The target is a thiamine biosynthesis protein from Thalassionema, or possibly one domain of it.

Target sequence: MNKTFSLNGKKFLIKKNVTLKEIINYFDYQKTLSIVEYNNLISNSDKWQNIEINLNDKIEIISIVGGG

Starting nanobody, numbered sequentially along the chain: QVQLQESGGGLVQAGGSLRLSCAASGTIYSDDLMGWYRQAPGKERELVASISSGGSTDYADSVKGRFTISRDNAKNTVYLQMNSLKPEDTAVYYCAVERPTSGDIELILVYWGQGTQVTVSS

Here is the predicted structure of the unmutated complex.
């Protein structure tokens, strides 16, 4: 089943089940301090592996990094 | 980053033909697929045809033998020649650019056009 979701305003298509943790790991957001919103709710990292991405899910990832 | 502009839709009688065009602005990578999806009222958006930069094509079974996709890489433009149109082909047709990403999971970044209406009357 093809599912479309958005991440930071960009549309993505997936063809198999993918967890929120896999999405975050793929984009390497774990190297920085980040706030993750899943469908407009802040999602703590202990929940990410149990959240499977679904049709029309909205993910916002906000990196909190110091200037350089 | 990619913007898509469809044209060529309209009203046509069954058995007729239409040619859709979609011009992409911005950068198109060699691994990008260009293609057409369609969505009839109350239905999910479905793939109609796709084409790689090398010319490899894929078609929905419902359109094989009637529709032909082609691509002009120099113009970043994709075309859909639709022959032997049927009322069930009535839908909004969307141009798409599908950009595969690398990594452990298969993510595809998709850019969509705004859509062009095709209406086939009996």
């Amino acid at each position: 089943m093809n599912k479309t979701f958005s991440l930071n305003g960009k549309k993505f298509l997936i063809k198999k089940n993918v967890t929120l943790k896999e999405i975050i790991n793929y984009f390497d957001y774990q190297k920085t301090l980040s706030i993750v919103e899943y469908n407009n709710l802040i999602s703590n990292s202990d929940k990410w592996q149990n959240i499977e991405i679904n049709l029309n899910d909205k993910i916002e990832i906000i990196s909190i990094v110091g200037g350089g | 980053q990619v913007q898509l502009q469809e044209s060529g839709g309209g009203l046509v009688q069954a058995g007729g033909s239409l040619r859709l065009s979609c011009a992409a602005s911005g950068t198109i990578y060699s691994d990008d697929l260009m293609g057409w999806y369609r969505q009839a009222p109350g239905k999910e958006r479905e793939l109609v045809a796709s084409i790689s930069s090398g010319g490899s094509t894929d078609y929905a079974d419902s359109v094989k033998g009637r529709f032909t996709i082609s691509r002009d890489n120099a113009k970043n433009t994709v075309y859909l020649q639709m022959n032997s149109l049927k009322p069930e082909d009535t839908a909004v047709y969307y141009c798409a650019v599908e950009r595969p990403t690398s990594g452990d999971i298969e993510l595809i970044l998709v850019y969509w056009g705004q859509g062009t209406q095709v209406t086939v009357s009996s």

All structures and effects on binding described here were computed, and none has been tested by experiment.

The first mutant carried E106D in the binder's CDR3 loop, where the glutamate only grazed the target's L13 and I14. Predicted affinity was essentially unchanged, and the starting design was retained. Aspartate made the same marginal contacts, so shortening the acidic side chain apparently mattered little.

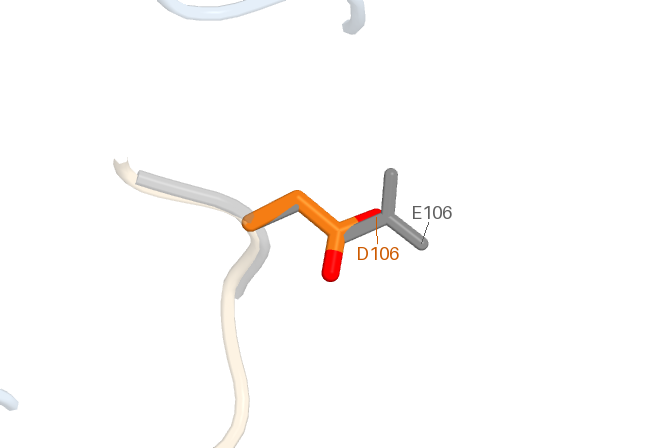
Close-up of E106D, with the old side chain gray and the new one orange; target residues, blue in these views, are too distant to appear here. Each close-up shows one of several predicted models, with close polar atoms joined by dashes; a bond that most other predictions lack is treated as absent in the text.

L107Y replaced a CDR3 leucine that nestled among the target's F5, I23, Y26 and F27. The edit was predicted to diminish binding sharply and was dropped. The mutant could not be placed reliably on the target. A bulky ring with a polar hydroxyl may have been hard to accommodate in this hydrophobic pocket.

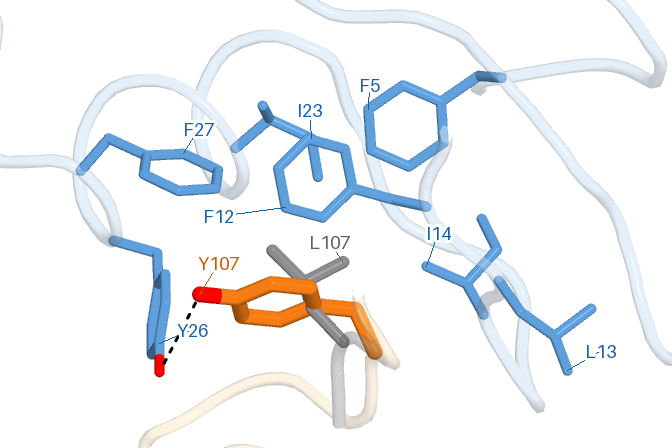
L107Y with target residues including F5, I23, Y26 and F27.

Next door, I108Y altered a residue that lay against the target's L13 and shared a backbone hydrogen bond with it. Predicted affinity increased, making this the best design so far. Tyrosine preserved both interactions and also reached the target's K15, whose long aliphatic stem can rest against an aromatic ring. Elsewhere, the binder's E98 formed a salt bridge with K15, framework residue Y37 hydrogen-bonded to the target's N2, and L107 met the target's F12. The ring may have helped by holding K15 where E98 could pair with it.

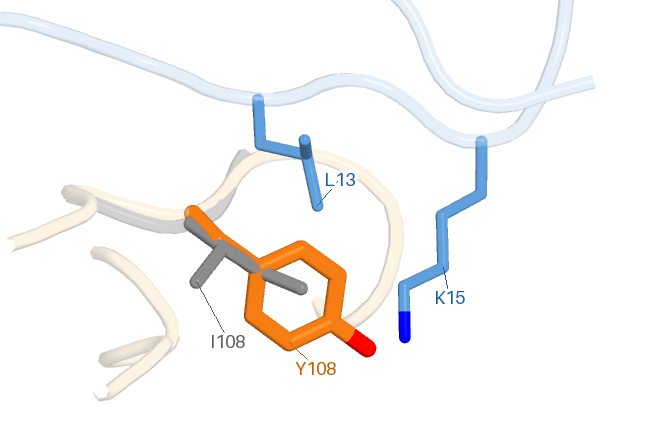
I108Y beside the target's L13 and K15.

The next mutant combined L107F and Y108L, replacing the leucine in the pocket and the tyrosine that lay over the target's L13 and K15. It was far less likely to bind, by the model, and both edits were discarded. No dependable bound structure emerged. Crowding at 107 and loss of the ring at 108 were both plausible causes, but their effects could not be separated.

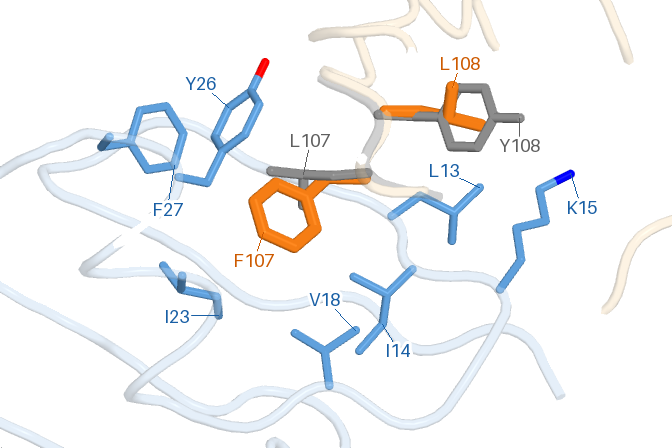
L107F and Y108L with target residues including L13, K15, I23, Y26 and F27.

D104E and E106Q were then made together in CDR3. D104 had no persistent contact with the target, while E106 only skirted its L13 to K16 segment. The pair was computed to be favorable, and both edits joined Y108 in the best design so far. E104 made a backbone-mediated hydrogen bond to the target's K16, and Q106 paired backbone to backbone with K15, although the earlier hydrogen bonds from the binder's T101 and S102 to the target's Y26 were lost. Because the new bonds involved backbone atoms, the gain may have reflected a better-seated loop. Neither edit could be credited alone.

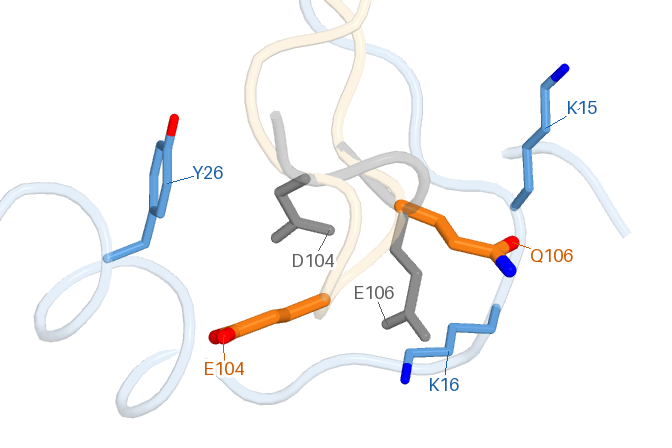
D104E and E106Q with the target's K15, K16 and Y26.

L107A and Y108V together shrank two side chains: the leucine then touching the target's F5, F12, Y26 and F27, and the tyrosine covering its L13 and K15. This combination was expected to hurt binding severely and was not kept. The model gave no trustworthy placement, perhaps because too much nonpolar surface had been removed from adjacent positions.

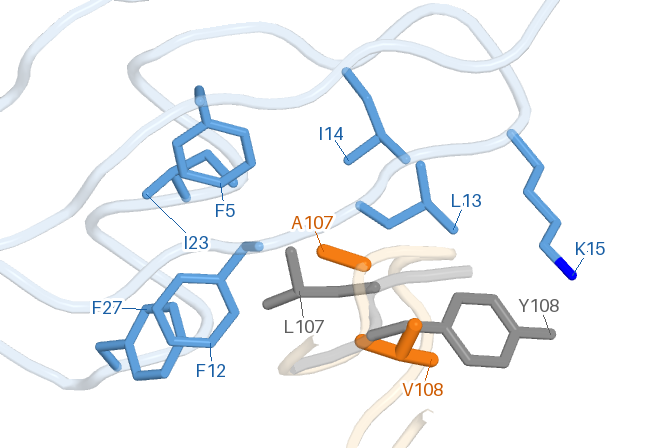
L107A and Y108V with target residues including F5, F12, L13, K15 and F27.

I105L exchanged one isomer for another at a CDR3 position that rested on the target's V18 and Y26. The edit was predicted to boost binding and was carried forward. Leucine kept those neighbors and added the target's E22. The binder's Q106 also settled against the target's K15 and K16, while Y108 lost its packing against L13. Moving the branch point one carbon away from the backbone probably improved the fit beside the target's helix.

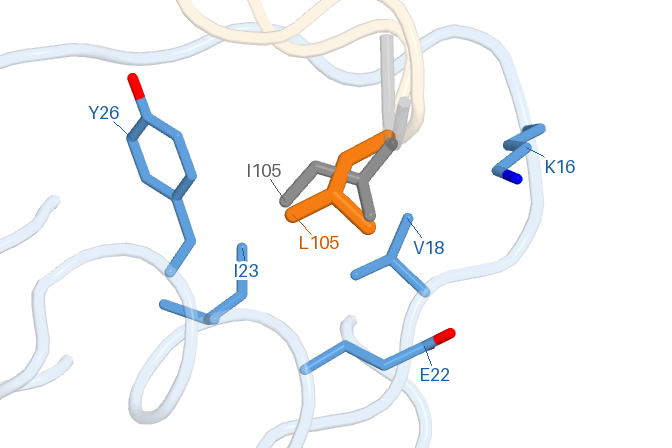
I105L with the target's K16, V18, E22, I23 and Y26.

Y108R put a positive charge in place of the tyrosine, which now leaned on the target's K15 and still made its backbone hydrogen bond to L13. Predicted affinity decreased steeply, so tyrosine stayed. Arginine maintained the backbone bond but brought its charge close to K15, and the salt bridge between that lysine and the binder's E98 disappeared. Contacts with the target's Y26 also rearranged. Repulsion between like charges was the likely problem, compounded by loss of the ring.

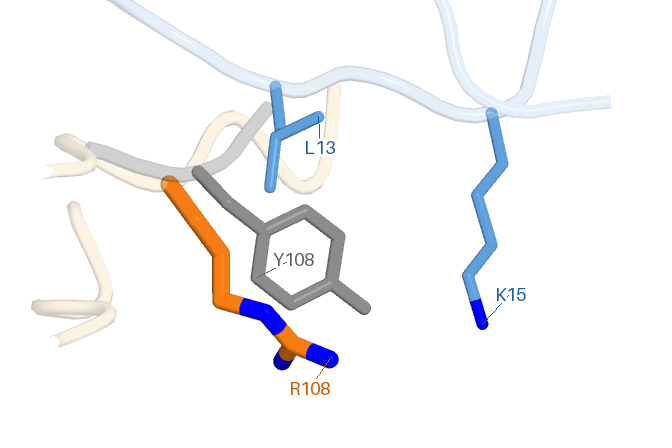
Y108R next to the target's L13 and K15.

E98L and Y108N changed two of the binder's partners for the target's K15 at once. E98, in CDR3, had supplied the salt bridge and also touched the target's L13, while Y108 had supplied a surface for the lysine to lie on. The mutant was computed to be highly unfavorable and was set aside. Its position on the target was uncertain. Leucine cannot form a salt bridge and asparagine offers little nonpolar surface, so either edit may have contributed.

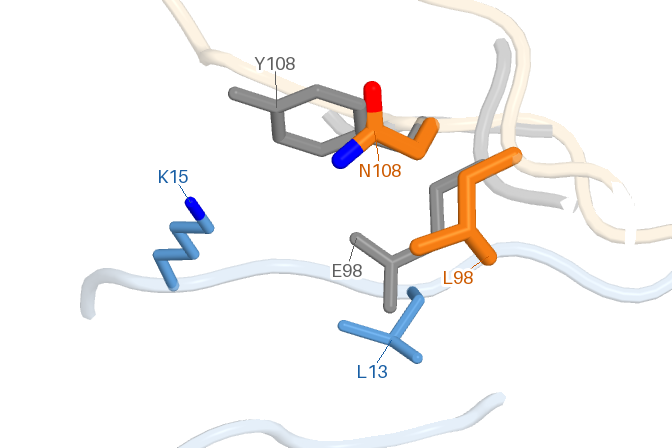
E98L and Y108N with the target's L13 and K15.

Y108S, made alone, removed the ring that contacted the target's K15 and left a small polar side chain. By the model, this mutant was less likely to bind, and it was not adopted. The backbone bond to the target's L13 survived, but serine did not reach K15, and the binder's Q106 no longer rested against that lysine either. A new contact between framework residue E44 and the target's M1 evidently did not compensate. The result suggested that the tyrosine side chain contributed something that backbone pairing could not supply.

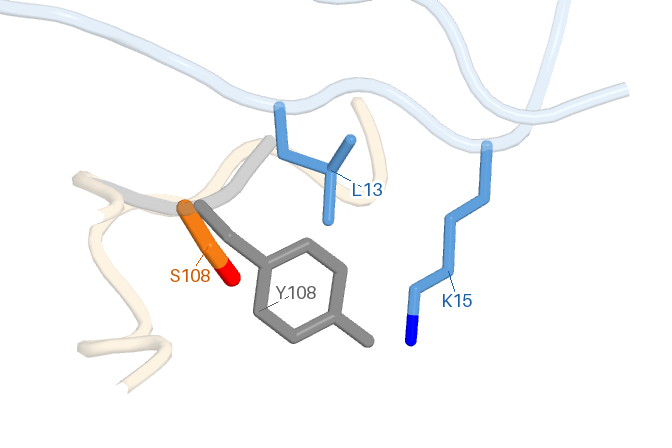
Y108S near the target's L13 and K15.

L107K introduced a charge at the pocket position, where leucine was by now surrounded by the target's F5, F12, I14, I23, Y26 and F27. A large decrease in predicted affinity followed, and leucine was retained. The model found no convincing bound arrangement. Burying an ammonium group among these side chains would probably cost it its hydration without offering a charged partner.

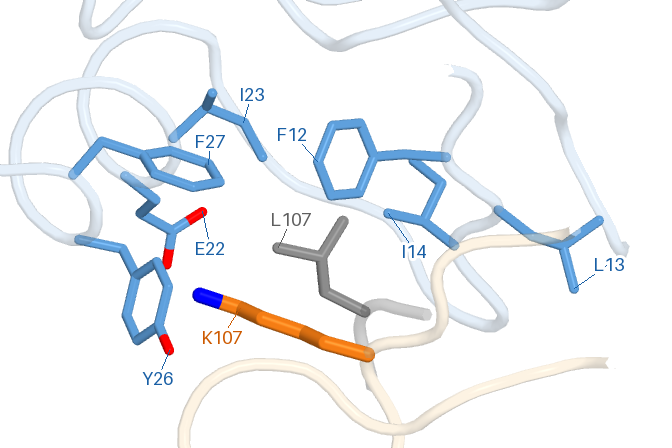
L107K laid onto the earlier design's pose, with target residues including F12, I14, I23, Y26 and F27.

The following mutant had L107A on its own, trimming the same enclosed leucine to a methyl group. It was predicted to diminish binding greatly and was rejected. Alanine merely brushed the target's L13 and I14, and the hydrogen bonds from the binder's E104 and Q106 to the target's K16 and K15 were lost. The binder's T101 gained contact with the target's F12, and S102 gained hydrogen bonds to Y26. These shifts suggested that the leucine both filled the pocket and positioned the surrounding loop.

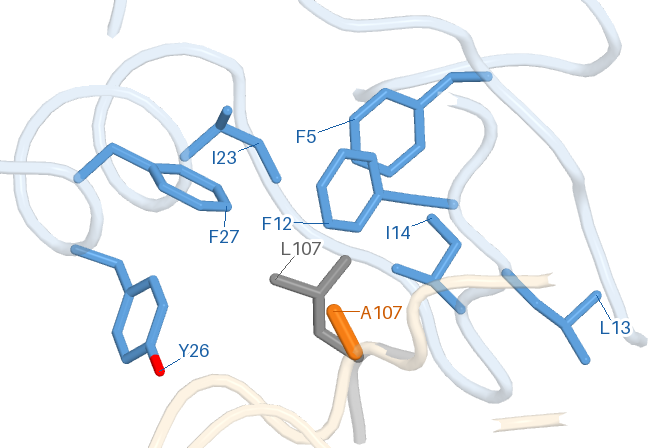
L107A with target residues including F5, F12, I14, I23, Y26 and F27.

L107V shortened that pocket-filling side chain by just one carbon. This edit was computed to be unfavorable, though less so than alanine, and leucine again remained. Valine touched the target's F12, I14 and F27 but fell short of F5, I23 and Y26, and the binder's Q106 lost its packing against the target's K15 and K16. Hydrophobic character alone seemed insufficient without leucine's reach.

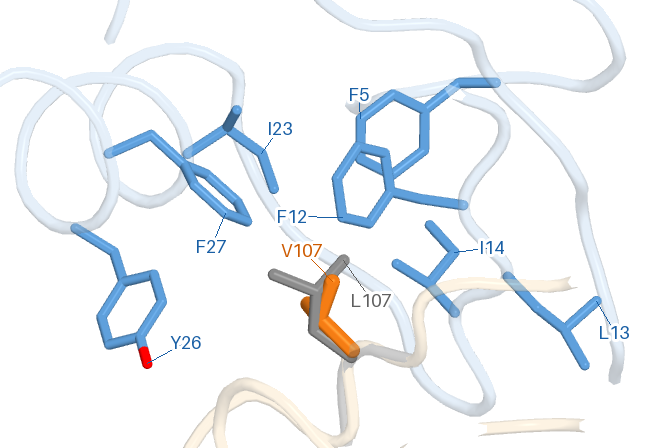
L107V with target residues including F5, F12, I14, I23, Y26 and F27.

L105I and L107F were tested as a pair, restoring isoleucine where leucine spanned the target's V18, E22 and Y26 and enlarging the pocket residue. Together they were expected to hurt binding badly, and neither was kept. I105 touched only the target's E22. F107 contacted the target's I14, V18, I23, Y26 and F27 but missed F5 and F12, and hydrogen bonds from the binder's T101, E104 and Q106 vanished. The ring may have displaced the loop, but isoleucine had already been the poorer choice at 105, so phenylalanine could not take all the blame.

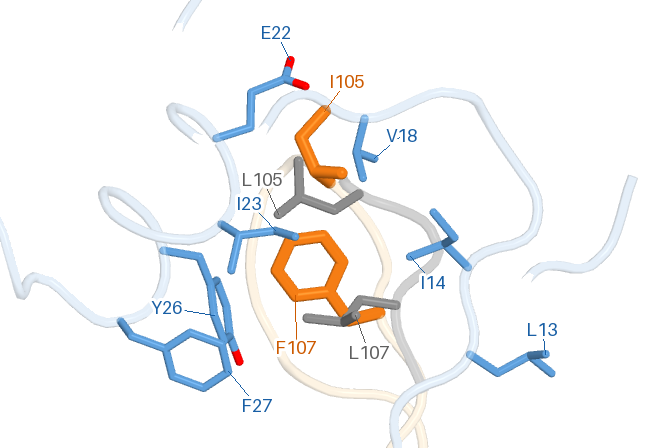
L105I and L107F with target residues including I14, V18, E22, I23, Y26 and F27.

L109F enlarged a CDR3 leucine that lay against the target's K10 and F12. Predicted affinity fell markedly, leaving the best design so far unchanged. Phenylalanine kept the contact with F12 but lost K10. Farther along the loop, the binder's T101 and S102 rearranged around the target's Y26, and Q106 no longer lay against K15. The rigid ring may have shifted the loop, although these modest changes did not fully explain so large an effect.

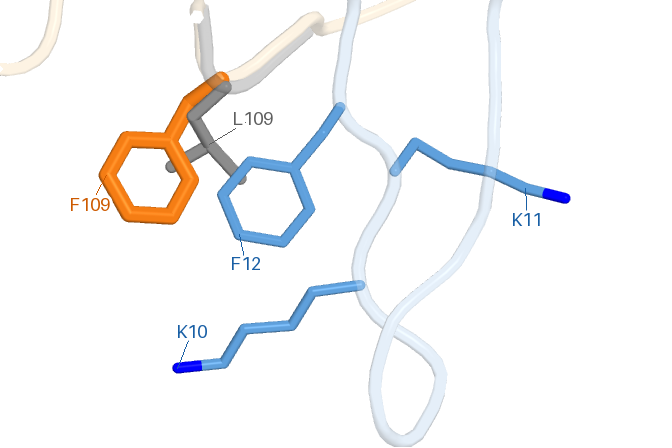
L109F beside the target's K10, K11 and F12.

T101V and L105M altered two CDR3 neighbors of the target's Y26. T101 touched that tyrosine and made a backbone-mediated hydrogen bond to it, while L105 contacted V18, E22 and Y26. The pair was computed to be roughly neutral and was not carried forward. Both replacements reproduced the old contacts, although the binder's L107 lost touch with Y26. Valine's resemblance to threonine and methionine's flexibility probably explained the tolerance, though offsetting effects could not be excluded.

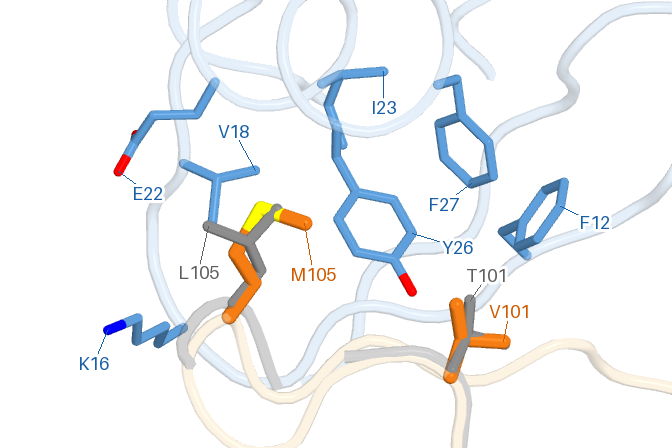
T101V and L105M with target residues including V18, E22, I23 and Y26.

The best design overall carried D104E, I105L, E106Q and I108Y. Its predicted binding was far better than that of the starting nanobody, and its interface was modeled with confidence.

Final sequence: QVQLQESGGGLVQAGGSLRLSCAASGTIYSDDLMGWYRQAPGKERELVASISSGGSTDYADSVKGRFTISRDNAKNTVYLQMNSLKPEDTAVYYCAVERPTSGELQLYLVYWGQGTQVTVSS

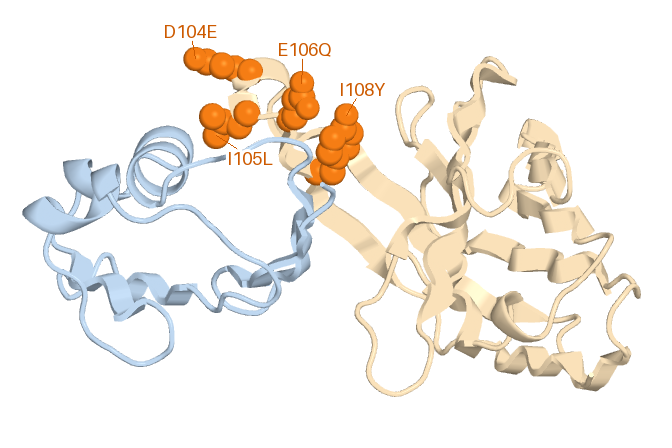
The whole final complex, with the target pale blue, the binder pale orange and the side chains that differ from the start shown as orange spheres.

For this target, the predictions favored a CDR3 loop that ran along an exposed strand, with binder residues 106, 108 and 110 pairing backbone to backbone with the target's K15, L13 and K11. Leucine at 107 anchored the loop in the pocket formed by the target's F5, F12, I14, I23, Y26 and F27, and every smaller, aromatic or charged replacement tried there gave a poorer prediction, alone or in combination. Tyrosine at 108 and glutamate at 98 suited the target's K15, offering a ring to lie against and an opposite charge.

Around this core, the model preferred leucine to isoleucine at 105 and to phenylalanine at 109, and favored E104 with Q106 as a pair. Valine at 101 and methionine at 105 were tolerated together beside the target's Y26. The predictions argued most clearly against altering the leucine at 107, enlarging 109, shrinking 108, or placing a positive charge beside the target's K15.